Nanobody recognition of a pancrustacean translation initiation factor

The target is eukaryotic translation initiation factor 4E type 3-B from Pancrustacea, and the binder is a 122-residue nanobody. Nothing here is measured: both the structures and the outcomes come from computational prediction.

Target sequence: MDIPGRLRSEEQCSAIVGSPNISTAAEAAEAAERKEQEEEGHQLNTPWTMWIDKTERGASAAEYQASLKKVYTMTTVECFWAVYRNIPNVRDLNQRYTYHMMRDDRKPLWEDTRNSRGGTWKVKCRKEDSPDVWKELLLAVIGEQFDDFVAEDDDICGVSISIRERDDLIQIWNTNAARHEEAKVVEKVRSLLPGVKFSAIFYKRHETHHAFEGKK

Starting binder: QVQLVESGGGLVQPGGSLRLSCAASGFTISDALMGWYRQAPGKQRELVARFIEGNPPEYADSVKGRFTISGDNAKNTVYLQMNSLKPEDTAVYYCNADVFGPGGSPDEFDYWGQGTQVTVSS

In silico complex, binder last:
Amino acid sequence: MDIPGRLRSEEQCSAIVGSPNISTAAEAAEAAERKEQEEEGHQLNTPWTMWIDKTERGASAAEYQASLKKVYTMTTVECFWAVYRNIPNVRDLNQRYTYHMMRDDRKPLWEDTRNSRGGTWKVKCRKEDSPDVWKELLLAVIGEQFDDFVAEDDDICGVSISIRERDDLIQIWNTNAARHEEAKVVEKVRSLLPGVKFSAIFYKRHETHHAFEGKK
Amino acid sequence: QVQLVESGGGLVQPGGSLRLSCAASGFTISDALMGWYRQAPGKQRELVARFIEGNPPEYADSVKGRFTISGDNAKNTVYLQMNSLKPEDTAVYYCNADVFGPGGSPDEFDYWGQGTQVTVSS
Repeated sequence: MDIPGRLRSEEQCSAIVGSPNISTAAEAAEAAERKEQEEEGHQLNTPWTMWIDKTERGASAAEYQASLKKVYTMTTVECFWAVYRNIPNVRDLNQRYTYHMMRDDRKPLWEDTRNSRGGTWKVKCRKEDSPDVWKELLLAVIGEQFDDFVAEDDDICGVSISIRERDDLIQIWNTNAARHEEAKVVEKVRSLLPGVKFSAIFYKRHETHHAFEGKK
Repeated sequence: QVQLVESGGGLVQPGGSLRLSCAASGFTISDALMGWYRQAPGKQRELVARFIEGNPPEYADSVKGRFTISGDNAKNTVYLQMNSLKPEDTAVYYCNADVFGPGGSPDEFDYWGQGTQVTVSS
């Protein structure tokens, strides 16, 4: 984080993230100032938006969508770290909570038109490993380290971690499911995390899920 | 509401065949990582075979070439075809499902059936 003359205090971004129930004119002015300060930091290649949800077993698509809450849209490395350090660590989340970090303002919804032709690599991970795996994948994603590991007409557009009873589930979102077999995403994940044993890694197209066809 | 009901176990001679069935209700098997596990007396439960639609099946080394996992979406049922059975295949066989929720959100899982006994003995 060494861009001369551009860094803003992590504390300022963190304070704003820590106050989600803002409802006054002074609070609106603080949000505008925060946005201006973020534009001065080390820019990410694209914005990334952190989302959280808590989804009950057997939830419908509508229930999932209703549970989804935006945490913050990050445009700088400094704001990424401020958000990361000030939201609950994945080791401390209760079961059925999920974080999603999505490119731009994408919602983590497979019915979203920007996502609908894609899918996810689903990575099952031991709870002792999942905090480190999550952090490494977040860093690799904001650093665009998957560019050489997907097809030219494909892109990594998100990463999710879901807290479960036994193992945790990590998902890596791409935009073009038709290109997943030639992608080297799994190899890249293993190279980033050489000491981690994953219990399963597989790919699932969004459009093959029975709920995907637009009927809840 | 999720249920997995195994059937098809029994006593068979070495070299014989059996076909196990796992009838699923409460979810669609094409949305799940479906698996067969087995547990012999005094041993830990071990993976035998698993698959999810759109991916190649995965098998334990000890059963490769002898066992085949498959699904029938119309019956919402998963099968384990077991050929060339050996005494060391004797175990209780369990169906397992890891079901994925709508919108990319996973459900929390370890749905297990009650098990079906397979005994390979002369």

Numbering runs sequentially along each chain and follows no antibody convention. In the starting complex, the binder's CDR1 meets target H209 and H210 through D31 and target F202 through L33, while CDR2 lies along the target strand from S199 to K204. CDR3 spreads across the sheet, with binder D98 forming salt bridges to target K124 and R164, and binder F100 resting on target K122, L169 and F202. The loop continues past the target helix bearing A61 and Y64 toward target R57 and R96.

Each step alters the running best, which is replaced only when the prediction improves.

Step 1. If the binder is edited by G104I, it is predicted to bind less strongly. This CDR3 glycine hydrogen-bonds through its backbone to target Q171. Isoleucine reaches target W110 but gives up that bond, and nearby binder P102 and P106 lose hold of target A61 and L169, respectively. A branched side chain probably disturbs the way the loop lies.

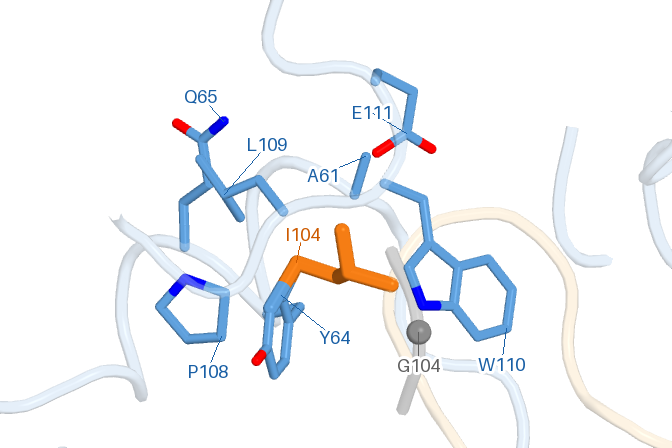
G104I beside target Y64, P108 and W110, with the old side chain gray, the new one orange and target residues blue. Here and below, any dashes link polar atoms that lie close in one sampled model; the discussion ignores those that don't recur across predictions.

Step 2. L33I, in CDR1, is predicted to be a strongly affinity-reducing change. Both isomers touch target F202, but in CDR3, F100 loses its backbone bond to target H209 and E108 leaves target R164 and E165. The local contacts hardly explain so large a penalty, though side-chain shape may matter as much as hydrophobicity here.

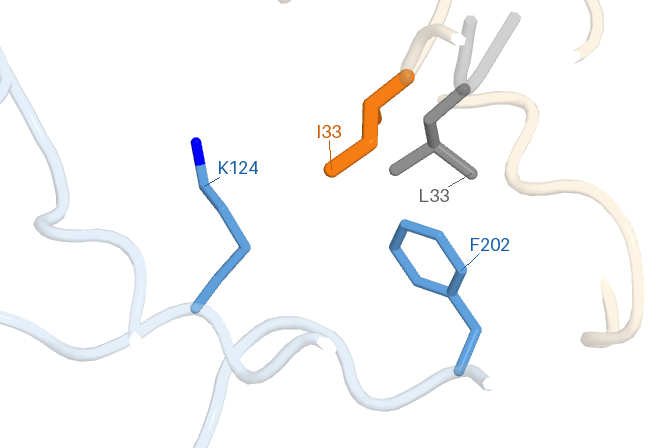
L33I with target K124 and F202.

Step 3. With D98E, the predicted affinity falls. The longer CDR3 side chain keeps its salt bridge to target K124 and is no longer near the like-charged target D167, but it loses target R164. Aspartate seems to have the reach needed to engage both basic residues.

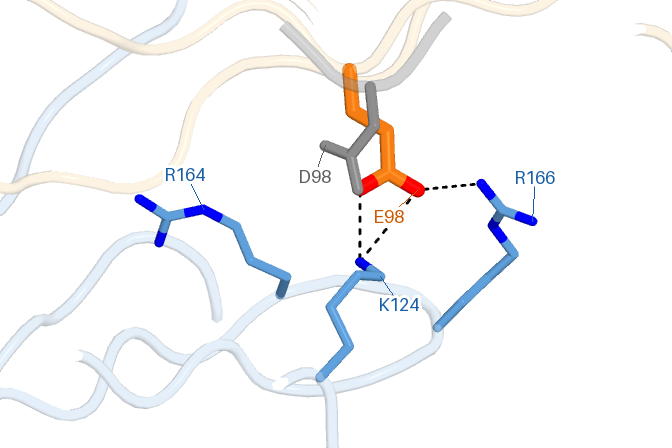
D98E with target K124, R164 and R166.

Step 4. The G104F variant shows much poorer predicted binding. The ring settles against target T55 and Y64, while binder S105 loses its contact with Y64. As with isoleucine, the backbone bond to target Q171 disappears, suggesting that added nonpolar surface does not repay disruption of this glycine's arrangement.

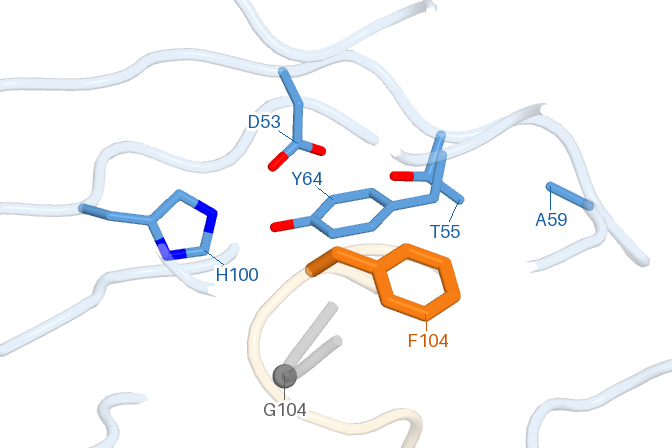
G104F near target T55, Y64 and H100, with the old binder laid onto the new pose.

Step 5. Edited by F100Y, the binder is expected to bind about as strongly as before. Tyrosine retains the ring contacts with target K122, L169 and F202 and the backbone bond to target H209. Its hydroxyl finds no partner, and the swap is not kept.

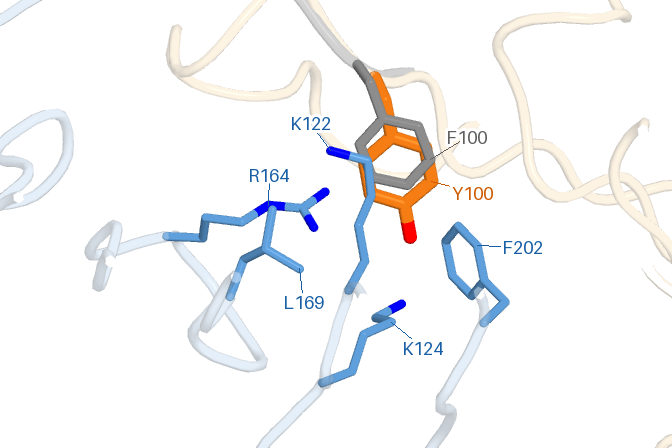
F100Y among target K122, L169 and F202.

Step 6. F109Y is an affinity-enhancing change in the modelled complex. This CDR3 position is peripheral: phenylalanine grazes target R57, and tyrosine only brushes target E165. Binder P106 also loses its contact with target L169, and binder E108 its bond to the target E165 backbone, so the contacts do not explain the gain. F109Y is carried into the running best.

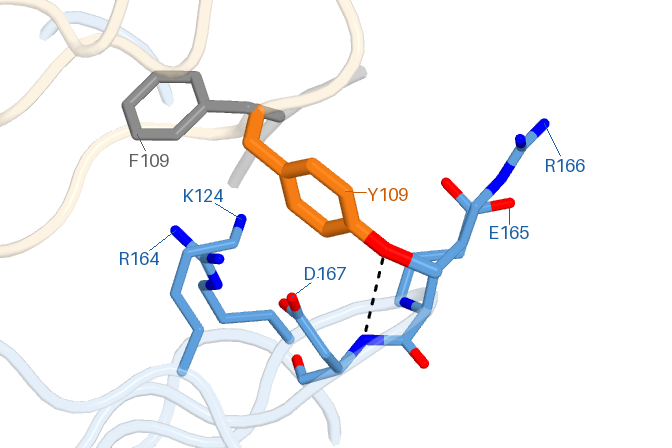
F109Y near target R164, E165 and R166.

Step 7. With D31L/S105Y, the computed affinity falls. The CDR3 tyrosine extends from target Y64 to A61, L109 and W110, and hydrogen-bonds to target Q65 and E111. In CDR1, however, leucine trades aspartate's hydrogen bonds with target H210 for contact with target E207 and A211, and the binder shifts. The lost polar anchor may outweigh the new contacts, but the effects cannot be separated.

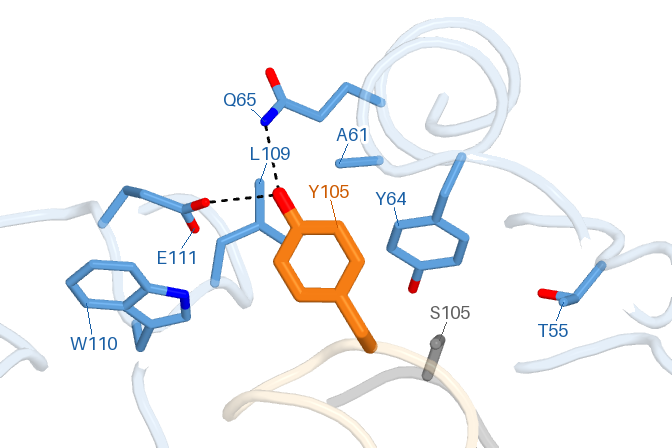
S105Y with target Y64, Q65, W110 and E111.

Step 8. The D98R/D107E variant shows far poorer modelled binding. Binder E107 makes salt bridges with target R57 and R96 in place of aspartate's bond to the target G58 backbone. Binder R98 brings a positive charge near target K124, where aspartate had paired with K124 and R164, and the pose changes. The charge reversal is a plausible cause, although neither swap is tried alone.

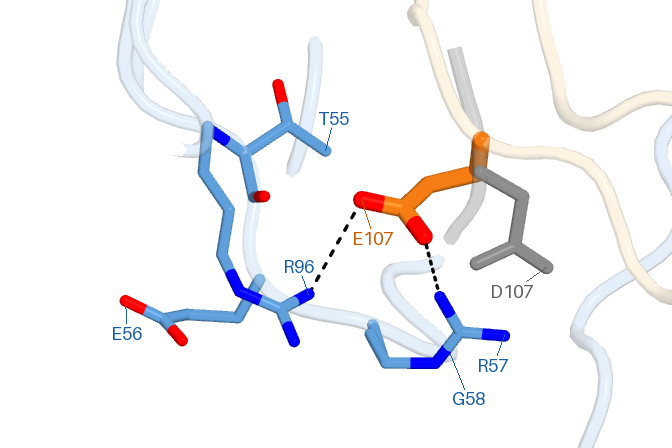
D107E with target R57, G58 and R96.

Step 9. If the binder is edited by E108L, it is predicted to bind much less strongly. In the running best, this CDR3 glutamate lies against target R57. Leucine moves to target K122, L169 and F202, the patch that holds binder F100. The binder is repositioned, and its S30 and N55 lose their hydrogen bonds to target K204 and Y203. Leucine appears to compete for an occupied hydrophobic site.

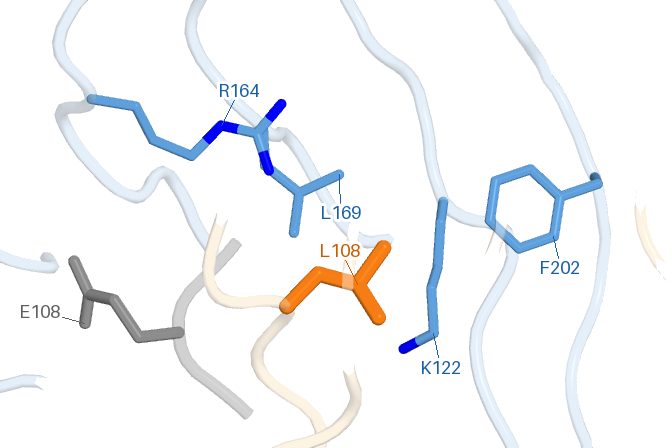
E108L with target K122, R164, L169 and F202, the old binder laid onto the new pose.

Step 10. N55K/G104A is predicted to be a sharply affinity-reducing pair of swaps. In CDR2, asparagine touches target F202 and bonds to the target Y203 backbone, whereas lysine ends up near the like-charged target R190. Binder A104 touches target Y64 but, like the larger replacements, lacks the bond to target Q171. The binder moves, and either swap could be responsible.

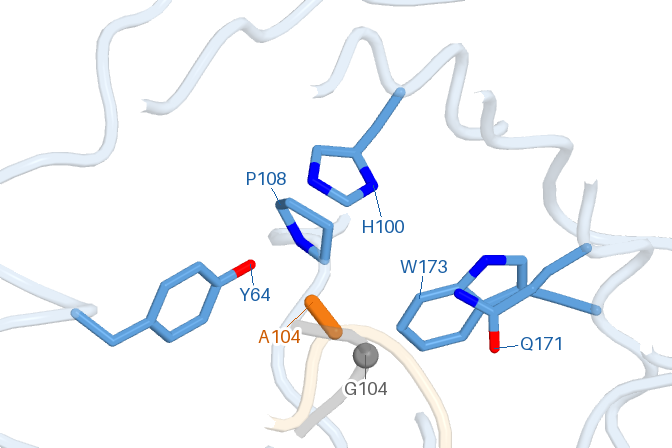
G104A with target Y64, Q171 and W173.

Step 11. With D31T/N55W, the predicted affinity drops steeply. Binder T31 abandons target H209 and H210 and only skims K204. Binder W55 finds a broad surface on target R190 and S199 to I201, bonding to the S199 backbone. In this altered pose, however, binder T28, S30 and L33 also lose their partners, so the new surface seems to come at CDR1's expense.

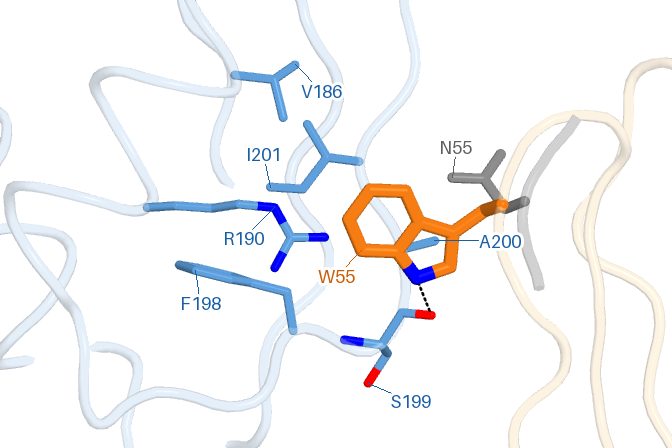
N55W with target R190, S199, A200 and I201, the old binder laid onto the new pose.

Step 12. The S105V/E108L variant shows better predicted binding. Valine keeps serine's contact with target Y64. Leucine now lies against target Q95, R96, R164 and E165, with a backbone-to-backbone hydrogen bond to E165. Binder P102 moves from target W110 and H209 onto Y64, and binder G103 gains a backbone bond to target Q171.

Only S105V distinguishes this variant from step 9. Valine may therefore shape the loop so that leucine settles along the nonpolar stems of these polar side chains, although its value alone is untested. Both swaps join F109Y in the running best.

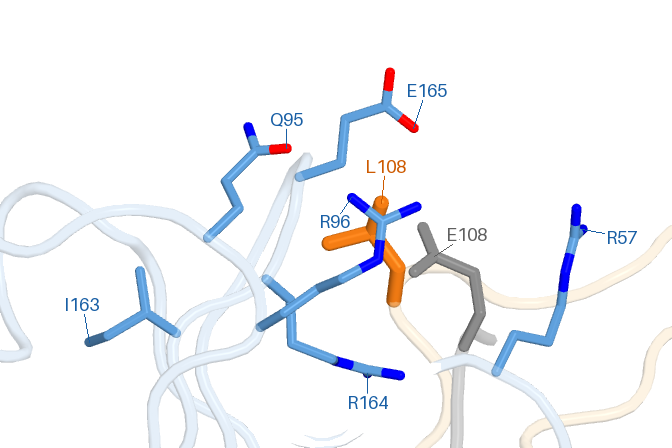
E108L with target Q95, R96, R164 and E165.

Step 13. Edited by L33H, the binder is expected to bind far less strongly. Histidine leaves target F202 to hydrogen-bond with target K124 and touch S199. The pose shifts, and binder T28 and D31 lose contacts with target H210. The polar ring appears to be a poor substitute for leucine's fit against F202.

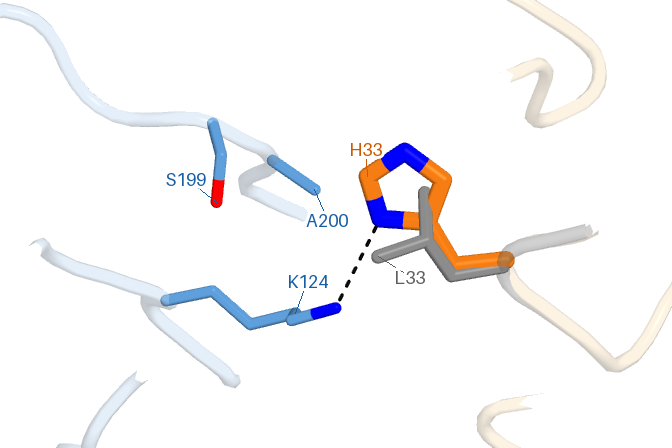
L33H with target K124, S199 and A200, the old binder laid onto the new pose.

Step 14. L33T/P102Q is predicted to reduce affinity greatly. It removes the binder leucine on target F202 and the CDR3 proline on target A61, Y64 and A211. Both replacements are more polar, and glutamine lacks proline's backbone constraint. The model cannot place this variant reliably, so new contacts and individual effects remain unknown.

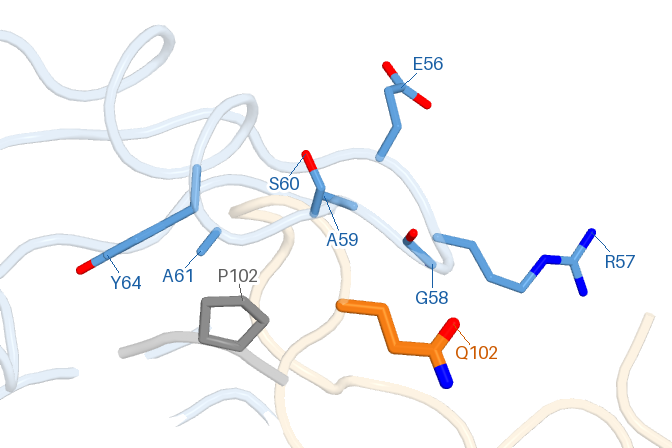
P102Q near target S60, A61 and Y64, with the variant laid onto the earlier design's pose.

Step 15. With L33R/Y111F, the computed affinity falls a long way. The binding arrangement is again too uncertain to interpret. Binder Y111, in CDR3, had only slight contact with target R57. Putting a positive charge beside target F202 and K124 is the likelier problem, given the other results at binder position 33, but this remains an inference.

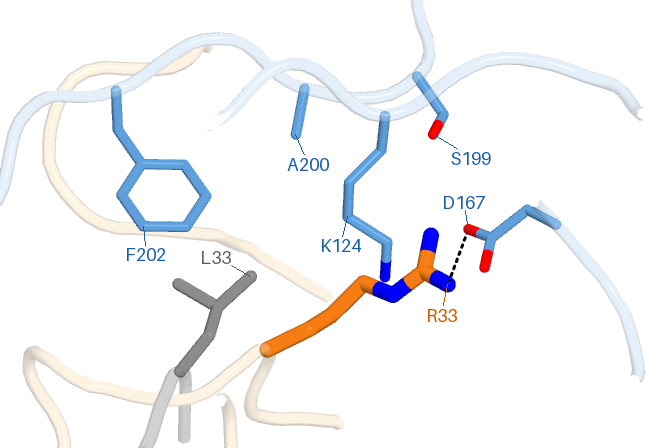
L33R with target K124, D167 and F202.

Step 16. The F100Y variant of the current running best shows much poorer predicted binding. The ring still meets target K122, L169 and F202, but the binder shifts: L33 loses target F202, and P102 exchanges target A61 and Y64 for W110. The same swap is neutral in step 5, so the remodelled CDR3 may leave less room for a hydroxyl.

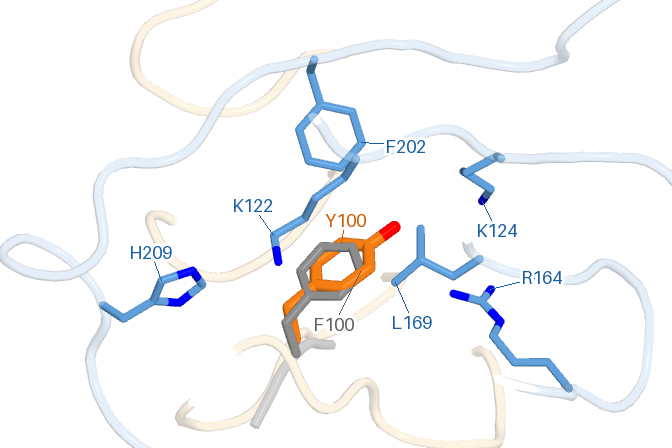
F100Y with target K122, L169, F202 and H209.

Step 17. If the binder is edited by F100D/P102L, it is predicted to bind far less strongly. Aspartate gains a salt bridge to target K122 and touches H209, but vacates L169 and F202. Leucine reaches target S60 in place of A61, Y64 and A211, and binder G103 loses its bond to target Q171. The ion pair apparently cannot offset these losses, though the blame cannot be divided between the swaps.

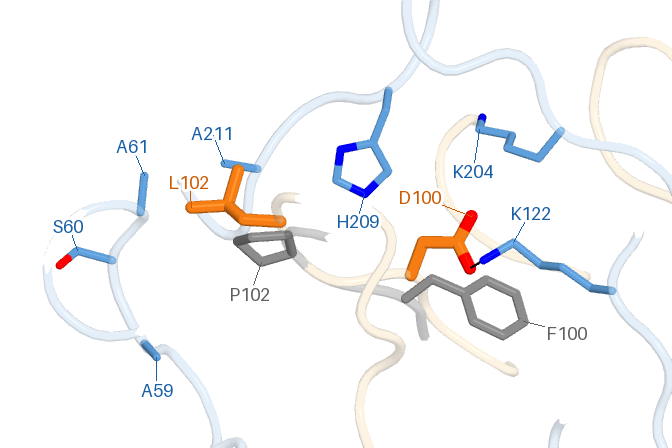
F100D/P102L with target S60, A61, K122 and H209.

The best design overall is that of step 12, carrying S105V/E108L/F109Y. It is predicted to bind far better than the starting nanobody, and its interface is modelled with confidence.

Final binder: QVQLVESGGGLVQPGGSLRLSCAASGFTISDALMGWYRQAPGKQRELVARFIEGNPPEYADSVKGRFTISGDNAKNTVYLQMNSLKPEDTAVYYCNADVFGPGGVPDLYDYWGQGTQVTVSS

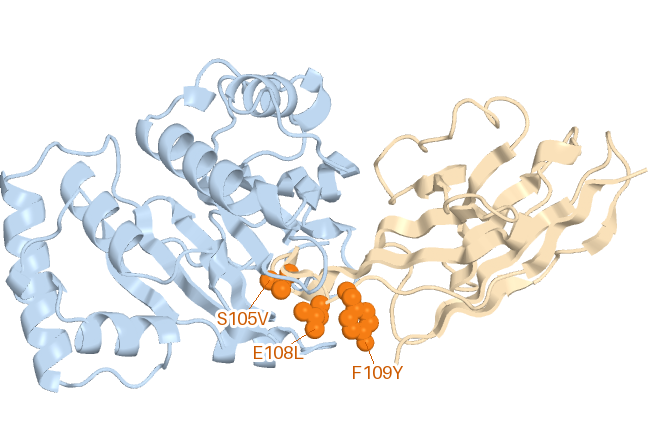
The final complex, with the target pale blue, the binder pale orange and side chains that differ from the start shown as orange spheres.

The predictions favor a closely fitted nonpolar center, with binder L33 against target F202 and binder F100 across target K122, L169 and F202. Around it they favor a short acid at binder position 98 for target K124 and R164, and glycine at 104, whose backbone bonds to target Q171. Binder D31 at target H210, N55 at the target Y203 backbone and P102 against target A61 and Y64 also appear worth keeping, although they are changed only in pairs. The predicted gains lie in CDR3: tyrosine at 109, and valine at 105 against target Y64 together with leucine at 108 along target R96, R164 and E165.

The predictions disfavor isoleucine or polar residues at binder position 33, a longer or positive side chain at 98, added bulk at 104, and leucine at 108 without its partner swap. Tyrosine at 100 is neutral at best. On this target, new contacts tend to be a poor trade when they pull the established ones out of place.